Mutating an antibody Fv against a tryptophan synthase subunit beta like protein

The target, a tryptophan synthase subunit beta like protein from Pseudomonadota: MPYVKRDPDGSIVAVSQSPTDGCSESLDPGDPQLRQFLGALSSGRSELQASDQAFVRVLEDVVDLLIDKGVILFTELPGSAQEKIMLRQRLRSELGSALDLLGDD

The starting Fv: VH: QVQLQQSGAELVKPGASVKLSCKASGYAFTYYFMHWVKQRPGQGLEWIGEIYPFDGYTNYNQIFEGKATLTVDKSSTTAYLQLSSLTSEDSAVYYCARSRGGGRGFDYWGQGTSVTVSS VL: DIVMTQSPSSLTVTAGEKVTMTCKSSQSLYSEEYERNLLTWYQQIPGQPPKLLIYWASTRYSGVPDRFTGSGSGTDFTLTISSVQAEDLAVYYCQNNLSGLYTFGVGTKLELK

In silico complex, binder last:
């Protein structure tokens, strides 16, 4: 049974599985306002995940820049870092090839 | 210094197979894709396929499936192109070329290997 | 498959003139992942392997003279040589780098009068 906290204008601002943490009102799990609140939280988490993926590409660009300038050799990275970078490059190529099959005329 | 050194010219009979080599040096072999490109006399460039030496992942141009096989030997940093069931249509110069990926293009090319298929 | 169409098939110009050639792809080459148009240009001098000139549609590869300029986006791309030199006699190829099929155009041959 979920418990909620509301602000002064009646909007749900928090949810808990117990009647603690300032969440004292129990609601039906199917309550429309509760569903709307949970949907908003899920959307915010998806945006963070997309940002993390973009940040990984920044890191790879920095590694490539350093290699291009002769500051490091790829083989100087820890073995596990090398493998993660090479795996990501292979996965991008595999995805690109698969998408071309779907979009072909 | 990055270098791709290809094997010497081949004169082969129709129906035979040939295996071309591309020895890589001066860079982290497993970090870069290796590509193969065909060029018939007086003609344009035709992409054959790619191999990722890290794990052996291959991707072929459909018209070369069954004709071309790409392999690597990581210990000798050498890439191979095998061509099977040769016909006169296979007479061409074959290039190896490396790519980092991410749309950066093929930045280093081998000198090419001429294959002539004649009866 | 992405089809790459180059035009014209050949150009004949006087040394020092400006040259423009085009490359059209059957689909957009813009990558949201890289925020770039994944189009490359190569120069092939007779008897030599191809050489990389331009990647990401407009980025010159290291050592390429600044008279070579790549431009365009989406499906329409242009290579411009601002003042053609004798050593620029070659065939120029564009290439798709988006789909993982790496399709080349048929090339534009540059000749000097």
């Amino acid at each position: 049974m979920p418990y909620v906290k509301r602000d002064p204008d009646g909007s749900i601002v928090a949810v808990s599985q117990s009647p603690t943490d300032g969440c004292s009102e129990s609601l039906d799990p199917g309550d429309p306002q509760l569903r709307q609140f949970l949907g908003a939280l899920s959307s915010g988490r998806s945006e963070l995940q997309a940002s993390d993926q973009a940040f990984v590409r920044v890191l790879e660009d920095v590694v490539d820049l350093l290699i291009d300038k002769g500051v490091i050799l790829f083989t100087e990275l820890p073995g596990s870092a090398q493998e993660k970078i090479m795996l990501r490059q292979r996965l991008r190529s595999e995805l690109g090839s698969a998408l071309d099959l779907l979009g072909d005329d | 210094q990055v270098q791709l050194q290809q094997s010497g010219a081949e004169l082969v009979k129709p129906g035979a197979s040939v295996k071309l080599s591309c020895k890589a040096s001066g860079y982290a072999f497993t970090y870069y894709f290796m590509h193969w490109v065909k060029q018939r006399p007086g003609q344009g460039l035709e992409w054959i396929g790619e191999i990722y030496p890290f794990d052996g992942y291959t991707n072929y141009n459909q018209i070369f499936e069954g004709k071309a096989t790409l392999t690597v030997d990581k210990s000798s940093t050498t890439a191979y192109l095998q061509l099977s069931s040769l016909t006169s249509e296979d007479s061409a110069v074959y290039y190896c070329a490396r790519s980092r990926g991410g749309g950066r293009g093929f930045d280093y090319w081998g000198q090419g290997t001429s294959v002539t298929v004649s009866s | 498959d992405i089809v790459m169409t180059q035009s014209p098939s050949s150009l004949t110009v006087t040394a020092g003139e400006k040259v423009t050639m085009t490359c059209k792809s059957s689909q957009s080459l813009y990558s949201e992942e890289y925020e770039r148009n994944l189009l490359t240009w190569y120069q092939q001098i007779p008897g030599q392997p191809p050489k990389l000139l331009i990647y990401w549609a407009s980025t010159r590869y290291s050592g390429v003279p600044d008279r070579f300029t790549g431009s365009g986006s989406g499906t329409d791309f242009t290579l411009t040589i601002s003042s053609v030199q004798a050593e620029d006699l070659a065939v120029y190829y564009c290439q798709n780098n988006l789909s993982g099929l790496y399709t080349f155009g048929v090339g534009t041959k540059l000749e000097l009068k």

The site was mostly helical, offering acidic E60, D64, D68 and D100, basic R57, R88, R90 and R92, nonpolar I67, F74 and M86, and polar Q89, S93 and S97. Residues are numbered sequentially along each chain. All structures and outcomes here were computed, not measured, and real binding may differ.

1. With heavy-chain E50->D, D55->S and Y57->R, predicted binding was far down on the starting design, which remained the current lead. E50 had hydrogen-bonded to target S93, D55 had formed a salt bridge with target R90, and Y57 had lain against target R90, S93 and E94. The variant could not be placed reliably, but removing an acid and adding a base beside that arginine plausibly caused repulsion.

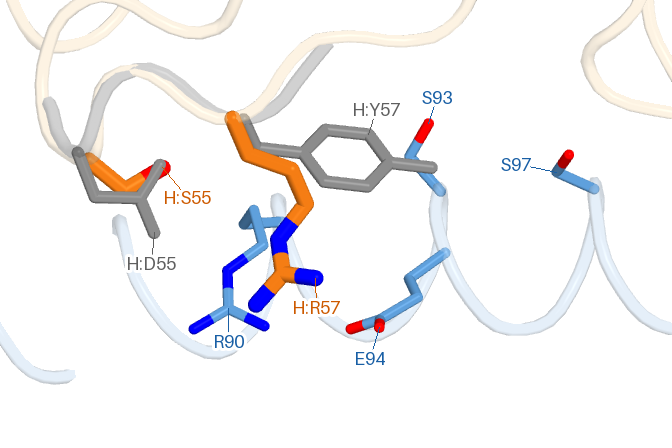
Heavy-chain Y57->R and D55->S overlaid on the earlier pose, with old side chains gray, new ones orange, and target R90, S93, E94 and S97 blue. Here and below, any dashes link polar atoms that lie close in one sampled model; only those that persist from model to model count as bonds in the text.

2. Heavy-chain Y52->F and N59->H with light-chain L101->Y gave a variant predicted to bind more loosely than the current lead. Lacking the hydroxyl, F52 kept its packing but lost hydrogen bonds to target Q89 and the M86 backbone. H59 touched target S97 without asparagine's hydrogen bond, and Y101 only grazed target D100, where leucine had packed. Any of these losses could have mattered.

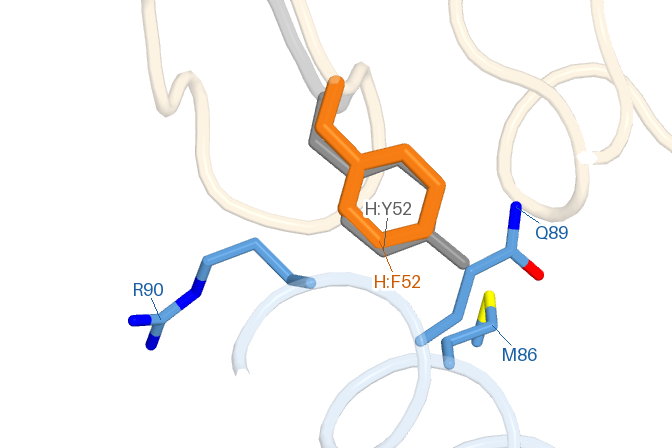
Heavy-chain Y52->F beside target M86, Q89 and R90.

3. Given heavy-chain G102->L and R104->K with light-chain L101->M, modelled binding rose. L102 packed against target D64, where glycine had made no steady contact, and the salt bridge from heavy-chain position 104 moved from target D68 to D64. M101 only brushed target D100, so the gain more likely came from the heavy chain. All three mutations were carried forward.

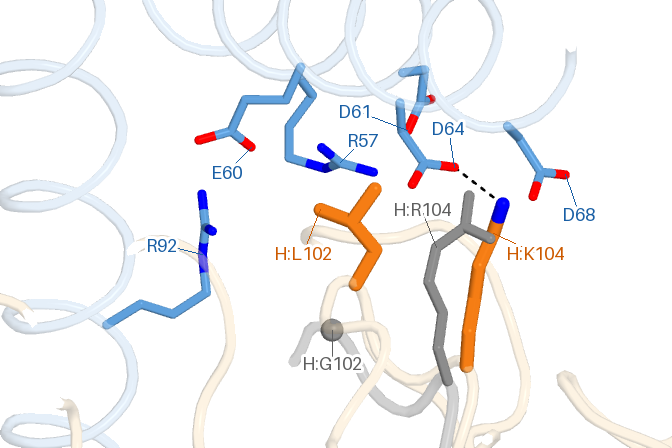
Heavy-chain R104->K and G102->L near target E60, D64 and D68.

4. After heavy-chain Y52->N and G101->L, predicted binding improved, and both were kept. The small N52 gave up tyrosine's packing against target M86, Q89 and R90 and its backbone hydrogen bond. L101, however, reached target Q89, which glycine had not, and heavy-chain Y31 gained a hydrogen bond to target D64. The tyrosine was apparently dispensable, at least alongside this leucine.

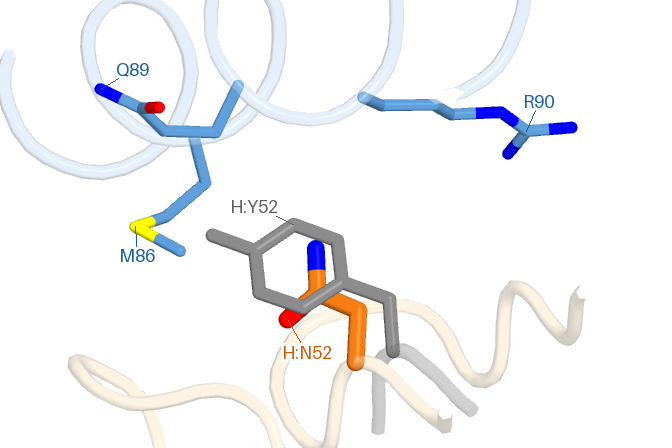
Heavy-chain Y52->N beside target M86, Q89 and R90.

5. The form with heavy-chain D55->G and R100->K and light-chain Y34->D was predicted to perform far worse than the current lead. G55 lost the salt bridge to target R90, and K100 paired with target D68 but no longer D64. D34 gained a salt bridge to target R57 while surrendering tyrosine's packing and hydrogen bond with target R92. The new charge pair seemingly could not repay these losses.

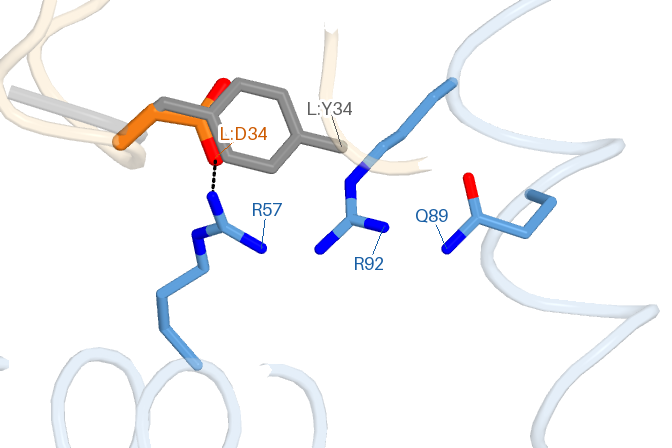
Light-chain Y34->D near target R57, Q89 and R92.

6. With heavy-chain Y32->K and N59->L, computed binding was down on the current lead. K32 formed a salt bridge with target D68, whereas tyrosine had merely grazed target I67, but heavy-chain R100 lost its bridge to target D64. L59 rested against target S97 without asparagine's hydrogen bond, suggesting that this serine preferred an amide partner.

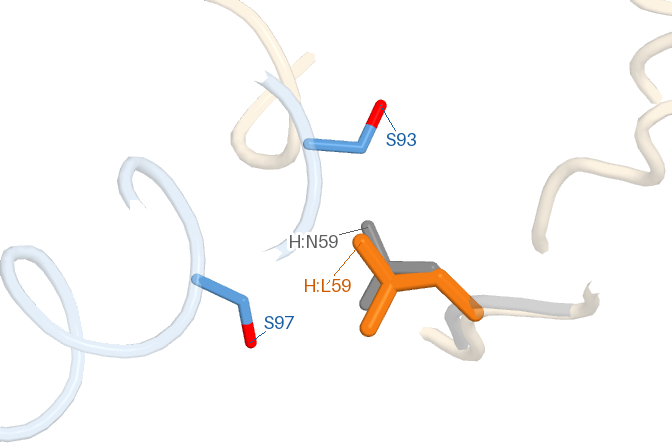
Heavy-chain N59->L beside target S93 and S97.

7. Heavy-chain Y57->R and L102->R with light-chain E33->I and Y34->F gave much looser predicted binding. No dependable structure emerged, leaving only the old contacts as evidence. Y57 had covered target R90, S93 and E94, and L102 target E60 and D64. Isoleucine could not reproduce E33's salt bridges to target R88 and R92, nor phenylalanine Y34's hydrogen bond to target R92.

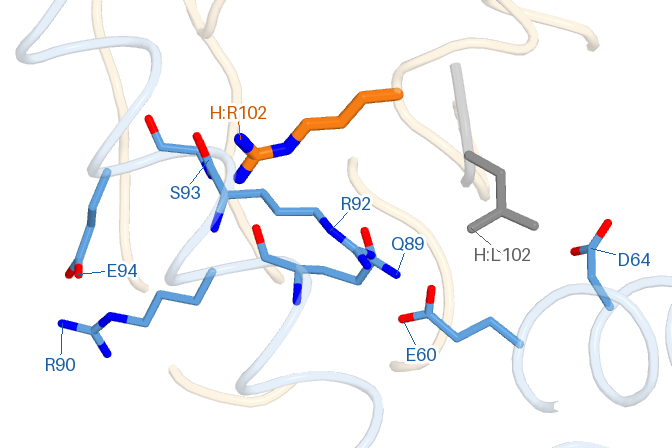
Heavy-chain L102->R overlaid on the earlier pose, with target residues including E60 and D64.

8. Given heavy-chain A28->L, F54->Y and N59->Y with light-chain G100->S, expected binding dropped sharply. F54 had nestled among target F74, Q82, E83 and M86, and N59 had hydrogen-bonded to target S97, while A28 and G100 had made only glancing contact. Every replacement was larger, so crowding was possible, but the modelled complex was too uncertain to show it.

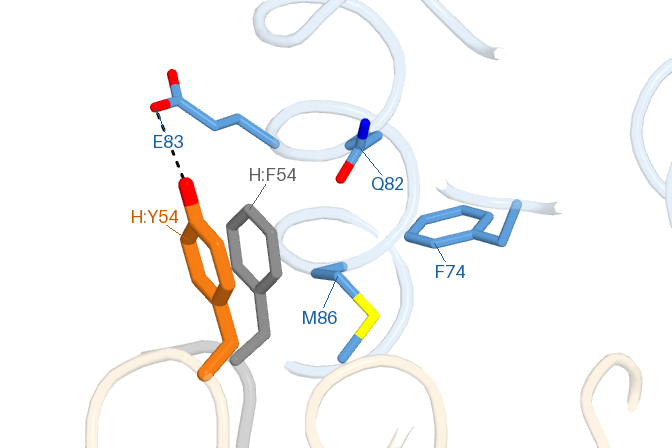
Heavy-chain F54->Y with target F74, Q82, E83 and M86.

9. After heavy-chain A28->D, F33->W and S99->G with light-chain M101->R, predicted binding improved, and this variant became the current lead. Where alanine had scarcely reached target F74, D28 hydrogen-bonded to the target backbone at F74 and T75. The broader W33 ring spanned target Q89, R90 and S93 instead of M86 and Q89. R101 kept methionine's packing and added a salt bridge to target D100. Heavy-chain position 99 made no steady contact either way, and heavy-chain R100 lost its salt bridges. No single mutation could be credited.

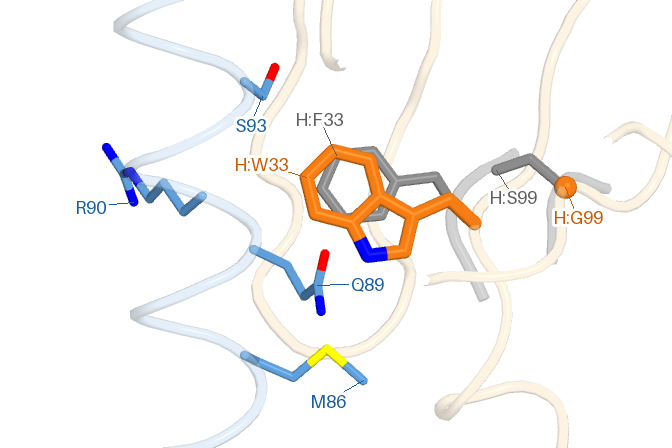
Heavy-chain F33->W and S99->G with target M86, Q89, R90 and S93.

10. The form with heavy-chain Y31->I, Y32->N and F54->W and light-chain E33->D performed far worse in the predictions. I31 lost tyrosine's hydrogen bond to target D64 and its packing against target D64 and I67, while N32 made no steady contact. The shorter D33 kept the salt bridge to target R92 but not R88. These losses probably outweighed W54's new hydrogen bond to target Q82.

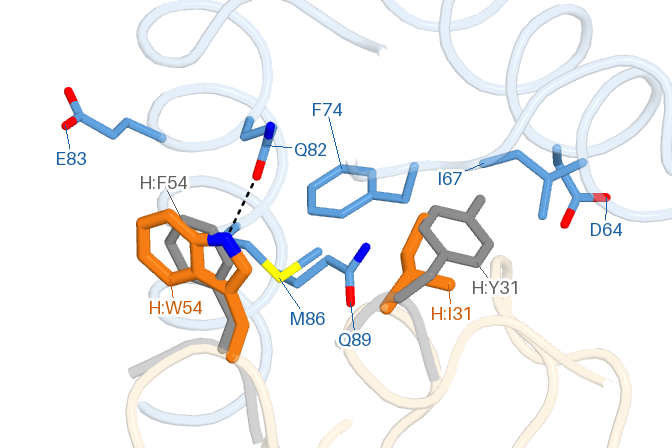
Heavy-chain F54->W and Y31->I with target D64, I67, F74, Q82 and M86.

11. With heavy-chain Y57->Q and light-chain G100->N and R101->Y, modelled binding was down. Q57 kept the hydrogen bond to target S93 but covered less of the helix, Y101 lost the salt bridge to target D100, and heavy-chain W33 lost its packing. New hydrogen bonds from light-chain N100 to target S97 and the S93 backbone apparently did not compensate.

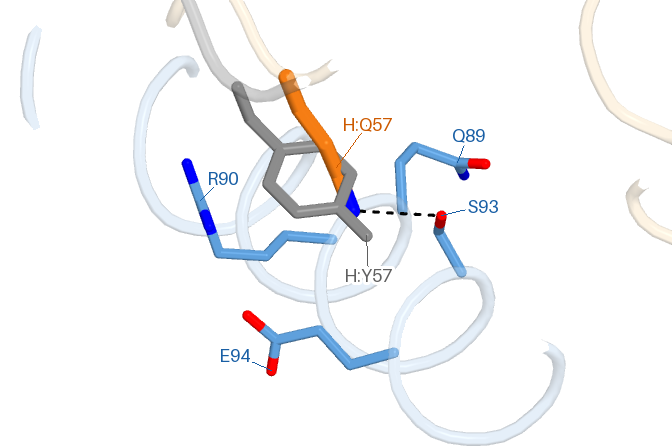
Heavy-chain Y57->Q beside target Q89, R90, S93 and E94.

12. Heavy-chain Y32->L, W33->Q and L102->K were predicted to make binding much looser. Q33 only skimmed target S93, abandoning tryptophan's broad contact, and L32 lost tyrosine's faint touches. K102 traded leucine's packing against target E60 and D64 for a salt bridge to target D61. Charge pairing seemed a poor substitute for the lost packing.

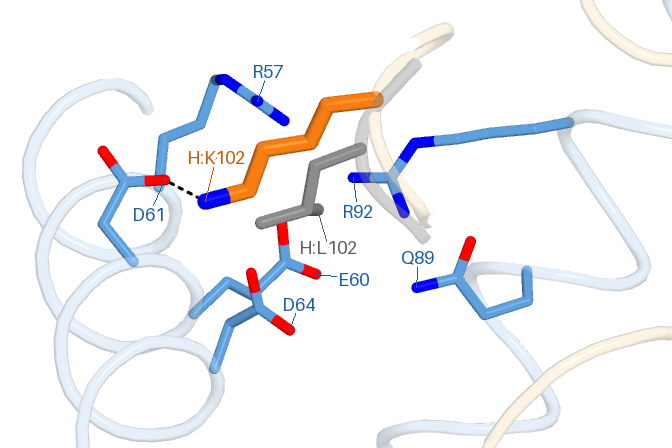
Heavy-chain L102->K near target E60, D61 and D64.

13. Given heavy-chain D28->Y, T30->L, F54->Y and N59->H, computed binding dropped. Y28 exchanged aspartate's backbone hydrogen bonds for packing against target L73, and H59 lost the bonds to target S93 and S97. L30 stayed peripheral, while Y54 added a hydrogen bond to the target E83 backbone. Losing the two short polar side chains was the likeliest cost.

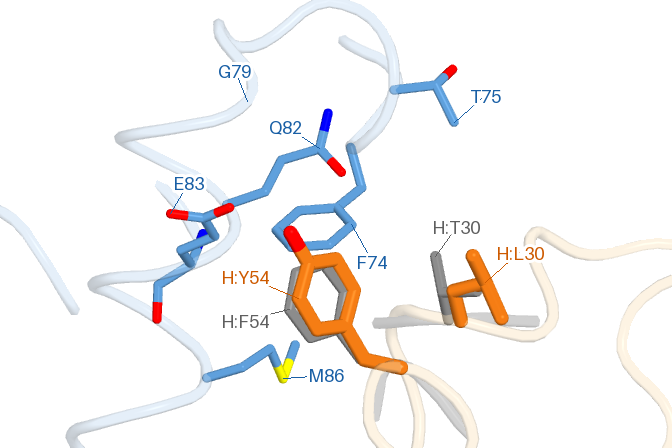
Heavy-chain F54->Y and T30->L with target F74, T75, Q82, E83 and M86.

14. After heavy-chain D28->L and light-chain S99->K, predicted binding deteriorated greatly, and the variant's placement was unresolved. A leucine side chain could not make D28's hydrogen bonds to the target backbone. Light-chain S99 had sat against target R92, so a lysine there may also have been repelled.

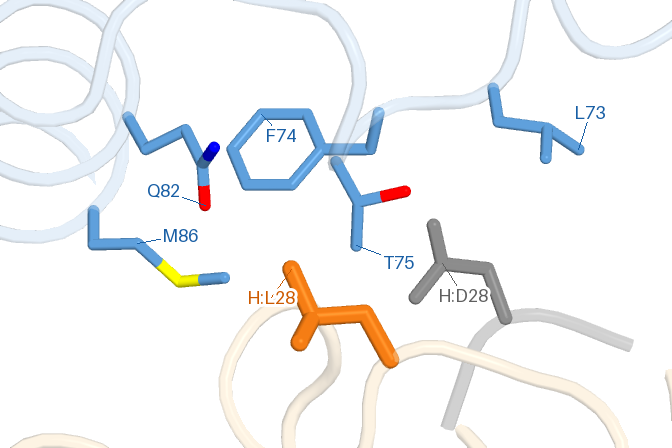
Heavy-chain D28->L near target L73, F74 and T75.

15. The form with heavy-chain D28->A, N52->Y and L102->G and light-chain R101->Q was expected to perform far worse than the current lead. The Fv shifted on the target, and Y52 regained packing against target M86 and R90. However, A28 lost the backbone hydrogen bonds, G102 the contact with target E60 and D64, and Q101 the salt bridge to target D100, supporting the collective value of those interactions.

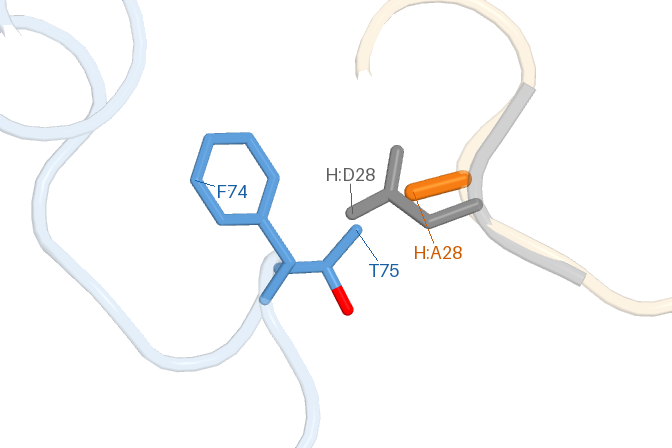
Heavy-chain D28->A beside target F74 and T75, with the old binder overlaid on the new pose.

16. With heavy-chain D28->A, Y31->K and W33->F, predicted binding was far down. A28 again lacked the backbone hydrogen bonds, and F33 covered target M86 and Q89 rather than Q89, R90 and S93. K31 replaced tyrosine's hydrogen bond to target D64 with a salt bridge but left target M86. Even with added bridges to target D68, charge pairing apparently could not offset the losses.

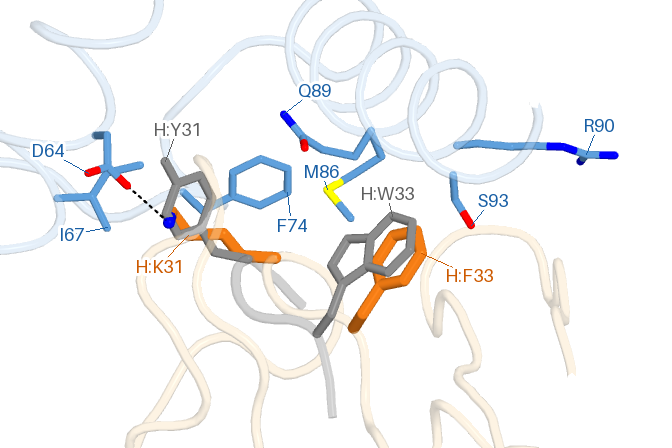
Heavy-chain Y31->K and W33->F with target D64, F74, M86, Q89, R90 and S93.

The best design was variant 9, predicted to bind far better than the start. It carried heavy-chain A28->D, F33->W, Y52->N, S99->G, G101->L, G102->L and R104->K, plus light-chain L101->R.

Its sequence: VH: QVQLQQSGAELVKPGASVKLSCKASGYDFTYYWMHWVKQRPGQGLEWIGEINPFDGYTNYNQIFEGKATLTVDKSSTTAYLQLSSLTSEDSAVYYCARGRLLGKGFDYWGQGTSVTVSS VL: DIVMTQSPSSLTVTAGEKVTMTCKSSQSLYSEEYERNLLTWYQQIPGQPPKLLIYWASTRYSGVPDRFTGSGSGTDFTLTISSVQAEDLAVYYCQNNLSGRYTFGVGTKLELK

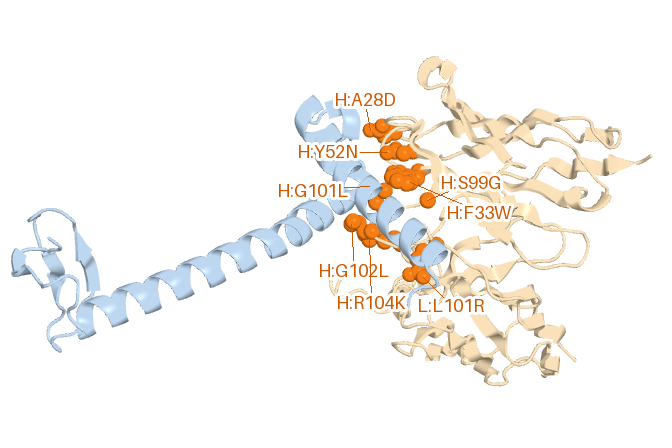
The whole final complex, with the target pale blue, the binder pale orange and side chains differing from the start as orange spheres.

Since mutations always came in groups, preferences at single positions remain inferences. On the heavy chain, the predictions favored aromatic Y31, W33, F54 and Y57 against the target's helices, and leucines at 101 and 102 to reach target Q89, E60 and D64. They also favored heavy-chain D28 for the target backbone at F74 and T75, heavy-chain E50 and N59 for the target's serines, and heavy-chain D55 opposite target R90. On the light chain, they favored E33 and Y34 among the target's arginines and R101 opposite target D100. They disfavored shrinking the heavy-chain rings at 31, 33 and 57, replacing heavy-chain D28 or N59 with bulkier or nonpolar residues, placing positive charge beside target R90 or R92, and sacrificing packing for another salt bridge.